Client: The target is an archaeal PemK/MazF family toxin from a type II toxin-antitoxin system: MPTYEQRDIVIVEFPYSTRTSIKKRPAIIISSDWFNTKRDEVIVLAITSNNNEQRDKFPIQPRFTNECRLNQDSSVKTGTFLTIHKQFIIKKLGKLDLGEFKKLVKYYMDVLGYPEKVKI

The starting design is an 89-residue minibinder: DEDEDEDLQQLLRILRELFADNPGFNEEAFSRALASPGGGKSFAQIAVDLVQFFLKAQNAKNVEELSDKDIQNFLDFLTIIAELFRRRH

Modelled complex:
Amino acid sequence: MPTYEQRDIVIVEFPYSTRTSIKKRPAIIISSDWFNTKRDEVIVLAITSNNNEQRDKFPIQPRFTNECRLNQDSSVKTGTFLTIHKQFIIKKLGKLDLGEFKKLVKYYMDVLGYPEKVKI
Amino acid sequence: DEDEDEDLQQLLRILRELFADNPGFNEEAFSRALASPGGGKSFAQIAVDLVQFFLKAQNAKNVEELSDKDIQNFLDFLTIIAELFRRRH
């Protein structure tokens, strides 16, 4: 059984193609490894090359990954939280740097939470 | 309905274990927020409520003050909540 870990950047076949074909997109695993190890599913955030500055996007760059198949700057969509069966994961692209992953999670919490709780 | 109450109680047990040492954690207020009138909250709304209670329980002024352990505890929370809602849907 393939091992998928927190912070892995993977290629996923999303069945959201409305009319023609299944779309392949990068995603980052955020679920904890105790879950990832025991279940047939992982929880991911989608990654997009559409880097328009929006509150719900966190930029990632290839230099912050150990093994980067991202050939351009990309963003994590913090509004596209998904549970994905492992069978839809085609391959691993690499793993996000731990420091940058912590920044992503803090950003995700801030998007979900209340900005008035932000440090002055 | 009965399953929804069971999921809430399981979530509350997990929250109690994770925040046992946090005097700011108010289980009654959190339970009331999750059981809002009309029944089911979306996962997104529950996630928002969880972040609010997590920040209050840590007595943190913002997300940047959270430790690495706090961040991992949050991810454990989110993972557990997602699993509970997936099993119901």
């Amino acid at each position: 059984m393939p091992t998928y870990e927190q912070r892995d950047i993977v290629i996923v076949e999303f069945p959201y193609s409305t009319r023609t074909s299944i779309k392949k997109r990068p995603a980052i695993i955020i679920s904890s490894d105790w879950f990832n190890t025991k279940r047939d599913e992982v929880i991911v955030l989608a990654i997009t090359s559409n880097n328009n500055e929006q509150r719900d996007k966190f930029p990632i760059q290839p230099r912050f990954t150990n093994e980067c198949r991202l050939n351009q700057d990309s963003s994590v969509k913090t509004g596209t939280f998904l549970t994905i069966h492992k069978q839809f994961i085609i391959k691993k692209l690499g793993k996000l740097d731990l420091g940058e992953f912590k920044k992503l999670v803090k950003y995700y919490m801030d998007v979900l939470g209340y900005p008035e709780k932000v440090k002055i | 309905d009965e399953d929804e109450d069971e999921d809430l109680q399981q979530l509350l047990r997990i929250l109690r274990e994770l925040f046992a040492d946090n005097p700011g954690f108010n289980e009654e207020a959190f339970s009331r927020a999750l059981a809002s009138p009309g029944g089911g909250k979306s996962f997104a709304q529950i996630a928002v409520d969880l972040v609010q209670f997590f920040l209050k329980a840590q007595n943190a002024k913002n997300v940047e003050e959270l430790s690495d352990k706090d961040i991992q505890n949050f991810l454990d929370f989110l993972t557990i909540i997602a699993e509970l809602f997936r099993r119901r849907h």

Where do they meet?

Consultant: Binder helix 4 runs across the target's Trp34, Phe35, Phe81, Val105 and Tyr108, with salt bridges to Lys102 at one end and Arg39 and Glu41 at the other. Helix 3 and the following loop gather around target Met109. These structures are computed, and each replacement's effect is inferred from a prediction of the interface rather than measured.

Client: With that design as the baseline, what does isoleucine 71 to valine do in binder helix 4?

Consultant: Computed binding is essentially unchanged. Ile71 rests against target Val105 and Lys106, and valine is similar but one carbon shorter. The variant cannot be placed reliably, so its contacts are unknown, and it is not kept.

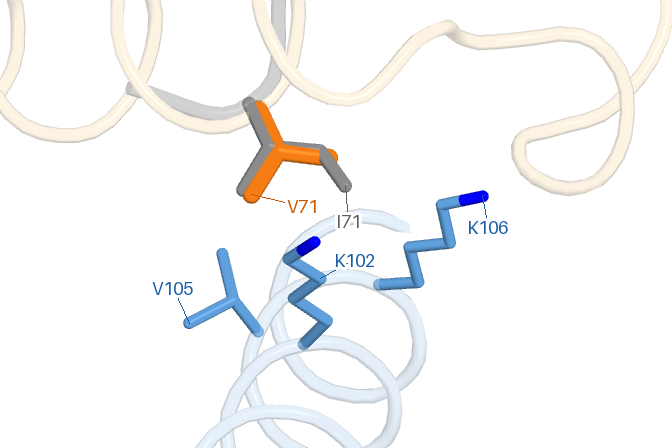
Isoleucine 71 to valine, with the old side chain gray, the new one orange, and target Lys102, Val105 and Lys106 blue. Throughout, dashed lines are the polar contacts of just the one model drawn; only those that persist from model to model count as bonds in the text.

Client: What about glutamate 64 to methionine in the loop, with isoleucine 71 to leucine and phenylalanine 74 to isoleucine in helix 4?

Consultant: That is a predicted loss, so the baseline stands. Binder Glu64 only grazes target Lys106, while Phe74 lies against target Met109. Reshaping positions 71 and 74 may loosen the hydrophobic fit, but the new arrangement is uncertain and no single replacement can be blamed.

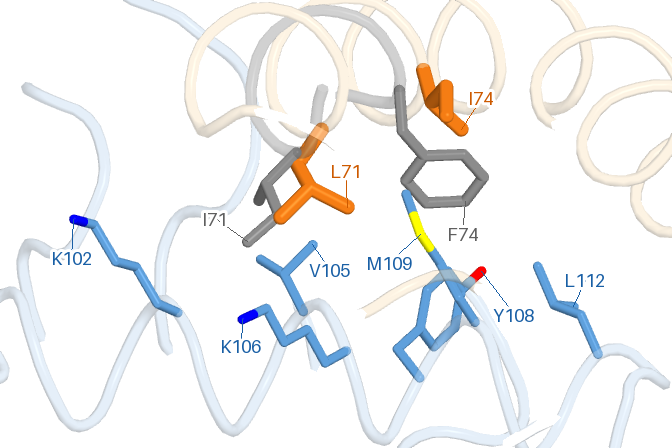
Isoleucine 71 to leucine and phenylalanine 74 to isoleucine, near target Val105, Lys106 and Met109.

Client: And phenylalanine 43 to leucine in helix 3, with aspartate 68 to tyrosine in helix 4?

Consultant: Expected affinity stays about level, and neither is adopted. Leucine gives up the contact with target Phe81, while tyrosine trades a salt bridge to target Lys102 for packing against Leu98. New contacts, including binder Leu55 against target Met109, may offset those losses.

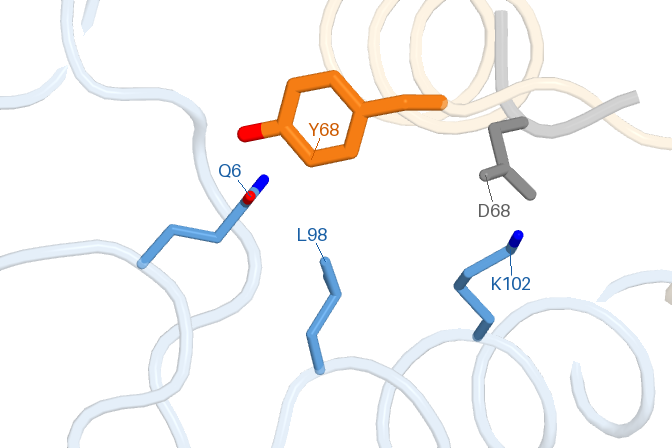
Aspartate 68 to tyrosine, with target Gln6, Leu98 and Lys102.

Client: How does isoleucine 71 to tyrosine fare?

Consultant: This variant is expected to be a weaker binder and is dropped. A large ring with a polar tip may fit poorly where isoleucine meets target Val105 and Lys106, though there is no dependable bound structure to confirm that.

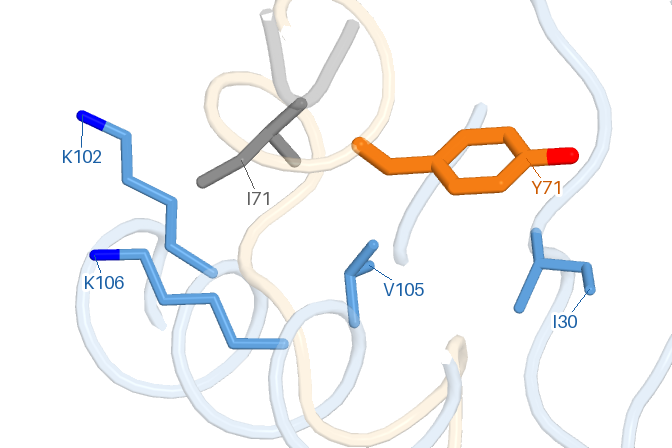
Isoleucine 71 to tyrosine, laid onto the earlier design's pose beside target Ile30, Lys102, Val105 and Lys106.

Client: Suppose we change leucine 55 to glutamate in helix 3, leucine 66 to asparagine in the loop, and aspartate 68 to glutamate?

Consultant: Computed binding goes down, and the baseline stays. Beforehand, binder Leu55 has no lasting contact, Leu66 touches target Met109, and Asp68 pairs with target Lys102. Making two leucines polar could erode hydrophobic packing, but the effects are inseparable and the variant's placement is unclear.

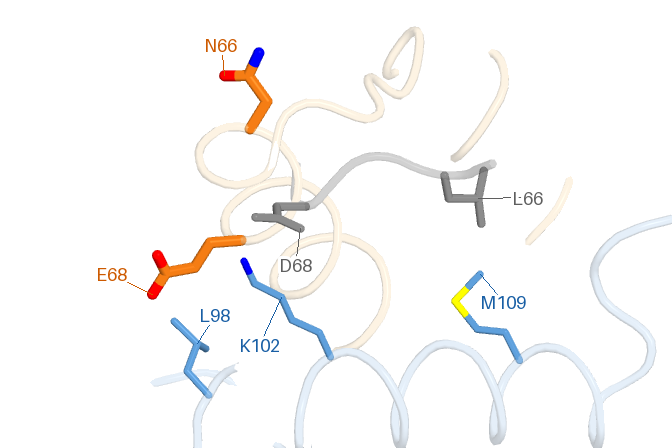
Aspartate 68 to glutamate and leucine 66 to asparagine, with target Leu98, Lys102 and Met109.

Client: What happens with isoleucine 14 to histidine, in helix 1?

Consultant: It brings a large predicted gain and becomes the baseline. Isoleucine makes no consistent contact, whereas histidine settles against target Trp34, and binder Leu11 joins it there. Histidine's flat ring suits an aromatic neighbour, and it plausibly recruits helix 1 into the interface.

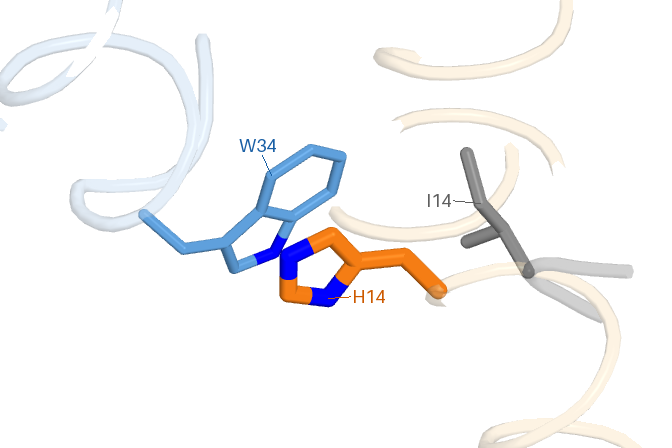
Isoleucine 14 to histidine beside target Trp34, with the old binder laid onto the new pose.

Client: How about glutamate 28 to arginine, alanine 44 to proline and leucine 78 to histidine, in helices 2, 3 and 4 respectively?

Consultant: Together they are expected to enhance affinity, and all are carried forward. Binder Leu78 touches target Tyr108; histidine keeps that contact, adds a hydrogen bond to it and also reaches target Phe81. Positions 28 and 44 engage the target neither before nor after. His78 is therefore the likeliest contributor, although no variant isolates it.

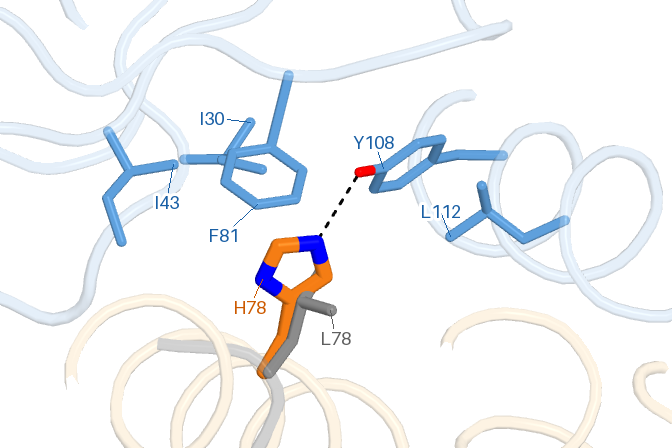
Leucine 78 to histidine, among target Ile43, Phe81, Tyr108 and Leu112.

Client: What does valine 63 to proline do in the loop?

Consultant: There is no appreciable predicted change, so valine stays. Both compact side chains sit against target Lys106 and Met109, and proline's extra contact with Asp110 brings no evident benefit.

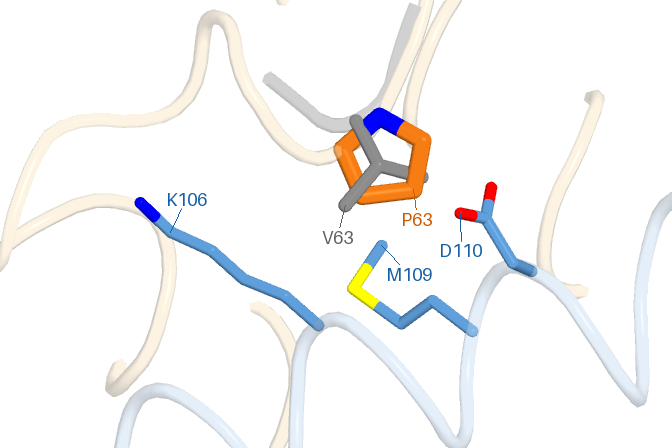
Valine 63 to proline, with target Lys106, Met109 and Asp110.

Client: And leucine 11 to glycine, in helix 1?

Consultant: Computed binding holds steady, and the baseline is retained. Glycine loses leucine's contacts with target Trp34 and Arg39, which suggests that this packing is dispensable.

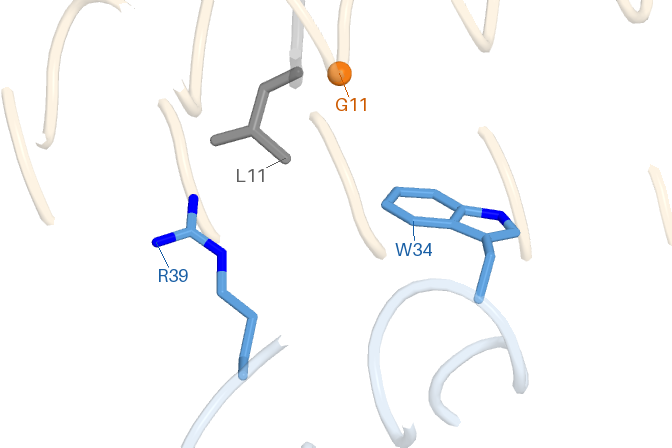
Leucine 11 to glycine, with target Trp34 and Arg39.

Client: What if we combine leucine 11 to tyrosine, isoleucine 71 to tyrosine and, further along helix 4, alanine 82 to phenylalanine?

Consultant: The predicted loss is large, and none is kept. Each ring finds partners: Tyr11 meets target Trp34 and hydrogen bonds to Arg39, Tyr71 shifts from target Lys106 toward Phe101 and Lys102, and Phe82 adds target Ile43. However, backbone-mediated hydrogen bonds from binder Leu66 to target Lys106 and from binder Thr79 to target Ser32 disappear. The combined bulk may push the binder out of its close fit.

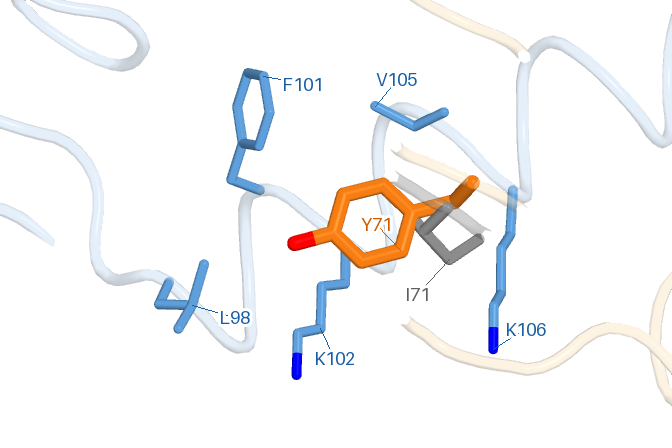
Isoleucine 71 to tyrosine, among target Phe101, Lys102, Val105 and Lys106.

Client: What comes of aspartate 7 to tyrosine, in helix 1?

Consultant: Predicted affinity is much the same, so aspartate remains. Tyrosine still lies against target Arg39 but lacks the backbone hydrogen bond, apparently at little cost.

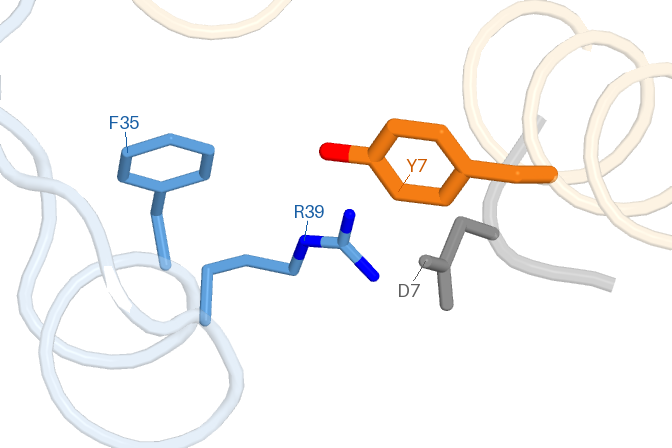
Aspartate 7 to tyrosine, with target Phe35 and Arg39.

Client: How about lysine 56 to glutamine in helix 3, together with valine 63 to proline and isoleucine 71 to valine?

Consultant: This variant is expected to be a stronger binder and takes over as the baseline. Pro63 again adds target Asp110, Val71 preserves the contacts with target Val105 and Lys106, and binder Leu55 now reaches target Met109. Position 56 has no stable target partner either way. The proline and valine were each neutral alone on earlier baselines, so the gain may come from Gln56 or from the combination; the contacts do not settle it.

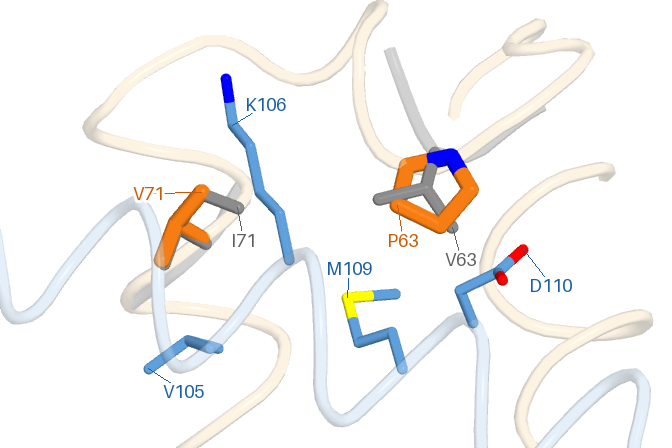
Valine 63 to proline and isoleucine 71 to valine, with target Val105, Lys106, Met109 and Asp110.

Client: Near the end of helix 4, what about alanine 82 to tryptophan, glutamate 83 to tryptophan and arginine 86 to glutamate?

Consultant: They are expected to reduce affinity and are set aside. Trp82 adds contact with target Ile43, Trp83 lies against target Phe35 and Arg39, and both Trp82 and Glu86 hydrogen bond to target Thr83. Meanwhile, binder helix 3 loses contacts with target Gly113 and Pro115, so extra bulk here may unseat another part of the interface.

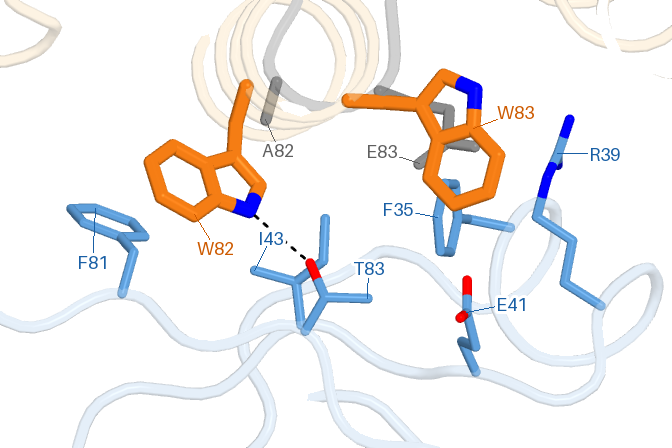
Glutamate 83 to tryptophan and alanine 82 to tryptophan, near target Phe35, Arg39, Ile43 and Thr83.

Client: And arginine 86 to asparagine alone?

Consultant: Computed binding goes down, so arginine stays. Its long side chain rests against target Thr83, where asparagine offers a hydrogen bond instead. Arginine's reach, or its positive charge near target Glu41, may be worth more than that bond.

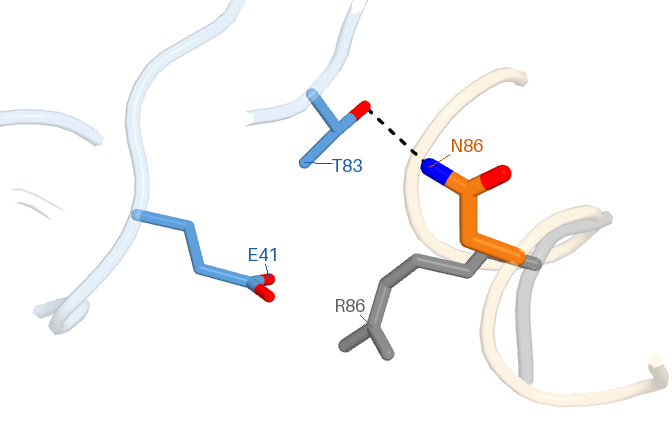
Arginine 86 to asparagine, with target Glu41 and Thr83.

Client: What of aspartate 3 to glutamate near the binder's N-terminus, with phenylalanine 43 to tryptophan?

Consultant: Computed binding goes up, and both enter the baseline. Position 3 makes no persistent contact in either form. Trp43 meets target Phe81 as phenylalanine does, and its broader ring may cover that aromatic surface better, although the two replacements are not separated.

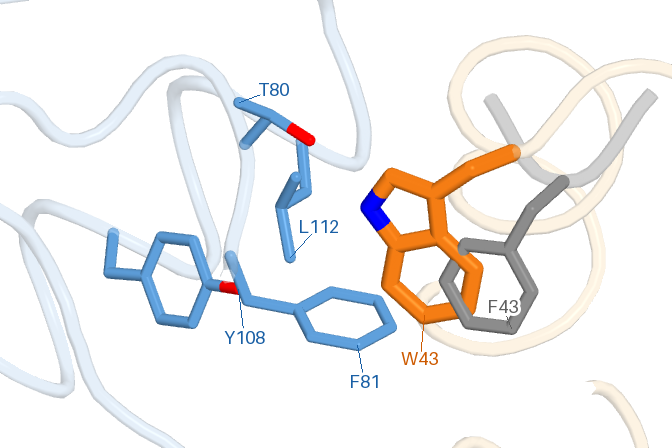
Phenylalanine 43 to tryptophan, with target Thr80, Phe81, Tyr108 and Leu112.

Client: How does glutamate 83 to isoleucine turn out?

Consultant: It is a predicted loss and is not adopted. Isoleucine keeps contact with target Phe35 and adds Trp34, but cannot form glutamate's salt bridge to target Arg39. Binder Asp7 and Gln10 also lose contacts with that arginine, suggesting that the polar network matters more than added hydrophobic surface.

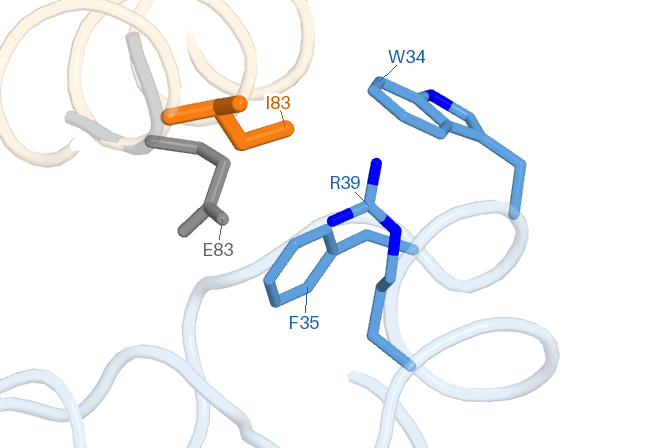
Glutamate 83 to isoleucine, with target Trp34, Phe35 and Arg39.

Client: Which design comes out best overall?

Consultant: The one carrying Glu3, His14, Arg28, Trp43, Pro44, Gln56, Pro63, Val71 and His78. It is expected to be a far stronger binder than the start, and its interface is predicted with confidence. Its sequence is: DEEEDEDLQQLLRHLRELFADNPGFNERAFSRALASPGGGKSWPQIAVDLVQFFLQAQNAKNPEELSDKDVQNFLDFHTIIAELFRRRH

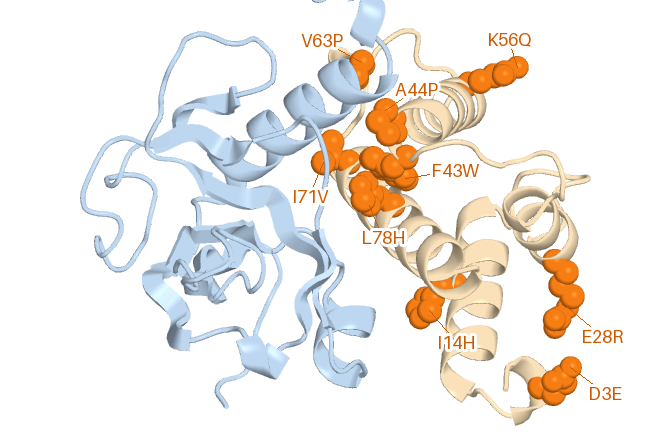
The whole final complex, with the target pale blue, the binder pale orange and side chains that differ from the start as orange spheres.

Client: So what does this target want from a binder?

Consultant: The predictions favor rings placed against the target's aromatic residues. The clearest case is histidine at binder position 14, against target Trp34. Histidine at 78, hydrogen bonding to target Tyr108, and tryptophan at 43, against target Phe81, are supported only in combination with other replacements.

The modelled interface also rests on hydrophobic binder residues at 51, 54, 55, 63, 66 and 74 around target Met109, and on hydrogen bonds from binder Asp76 and Thr79 to target Ser32. Toward the end of helix 4, the predictions favor glutamate at 83, facing target Arg39, and arginine at 86.

They favor keeping position 71 compact, as valine or isoleucine, and probably keeping 82 small. They argue against large rings at either position, a hydrophobic residue at 83 and, more tentatively, polar replacements around target Met109.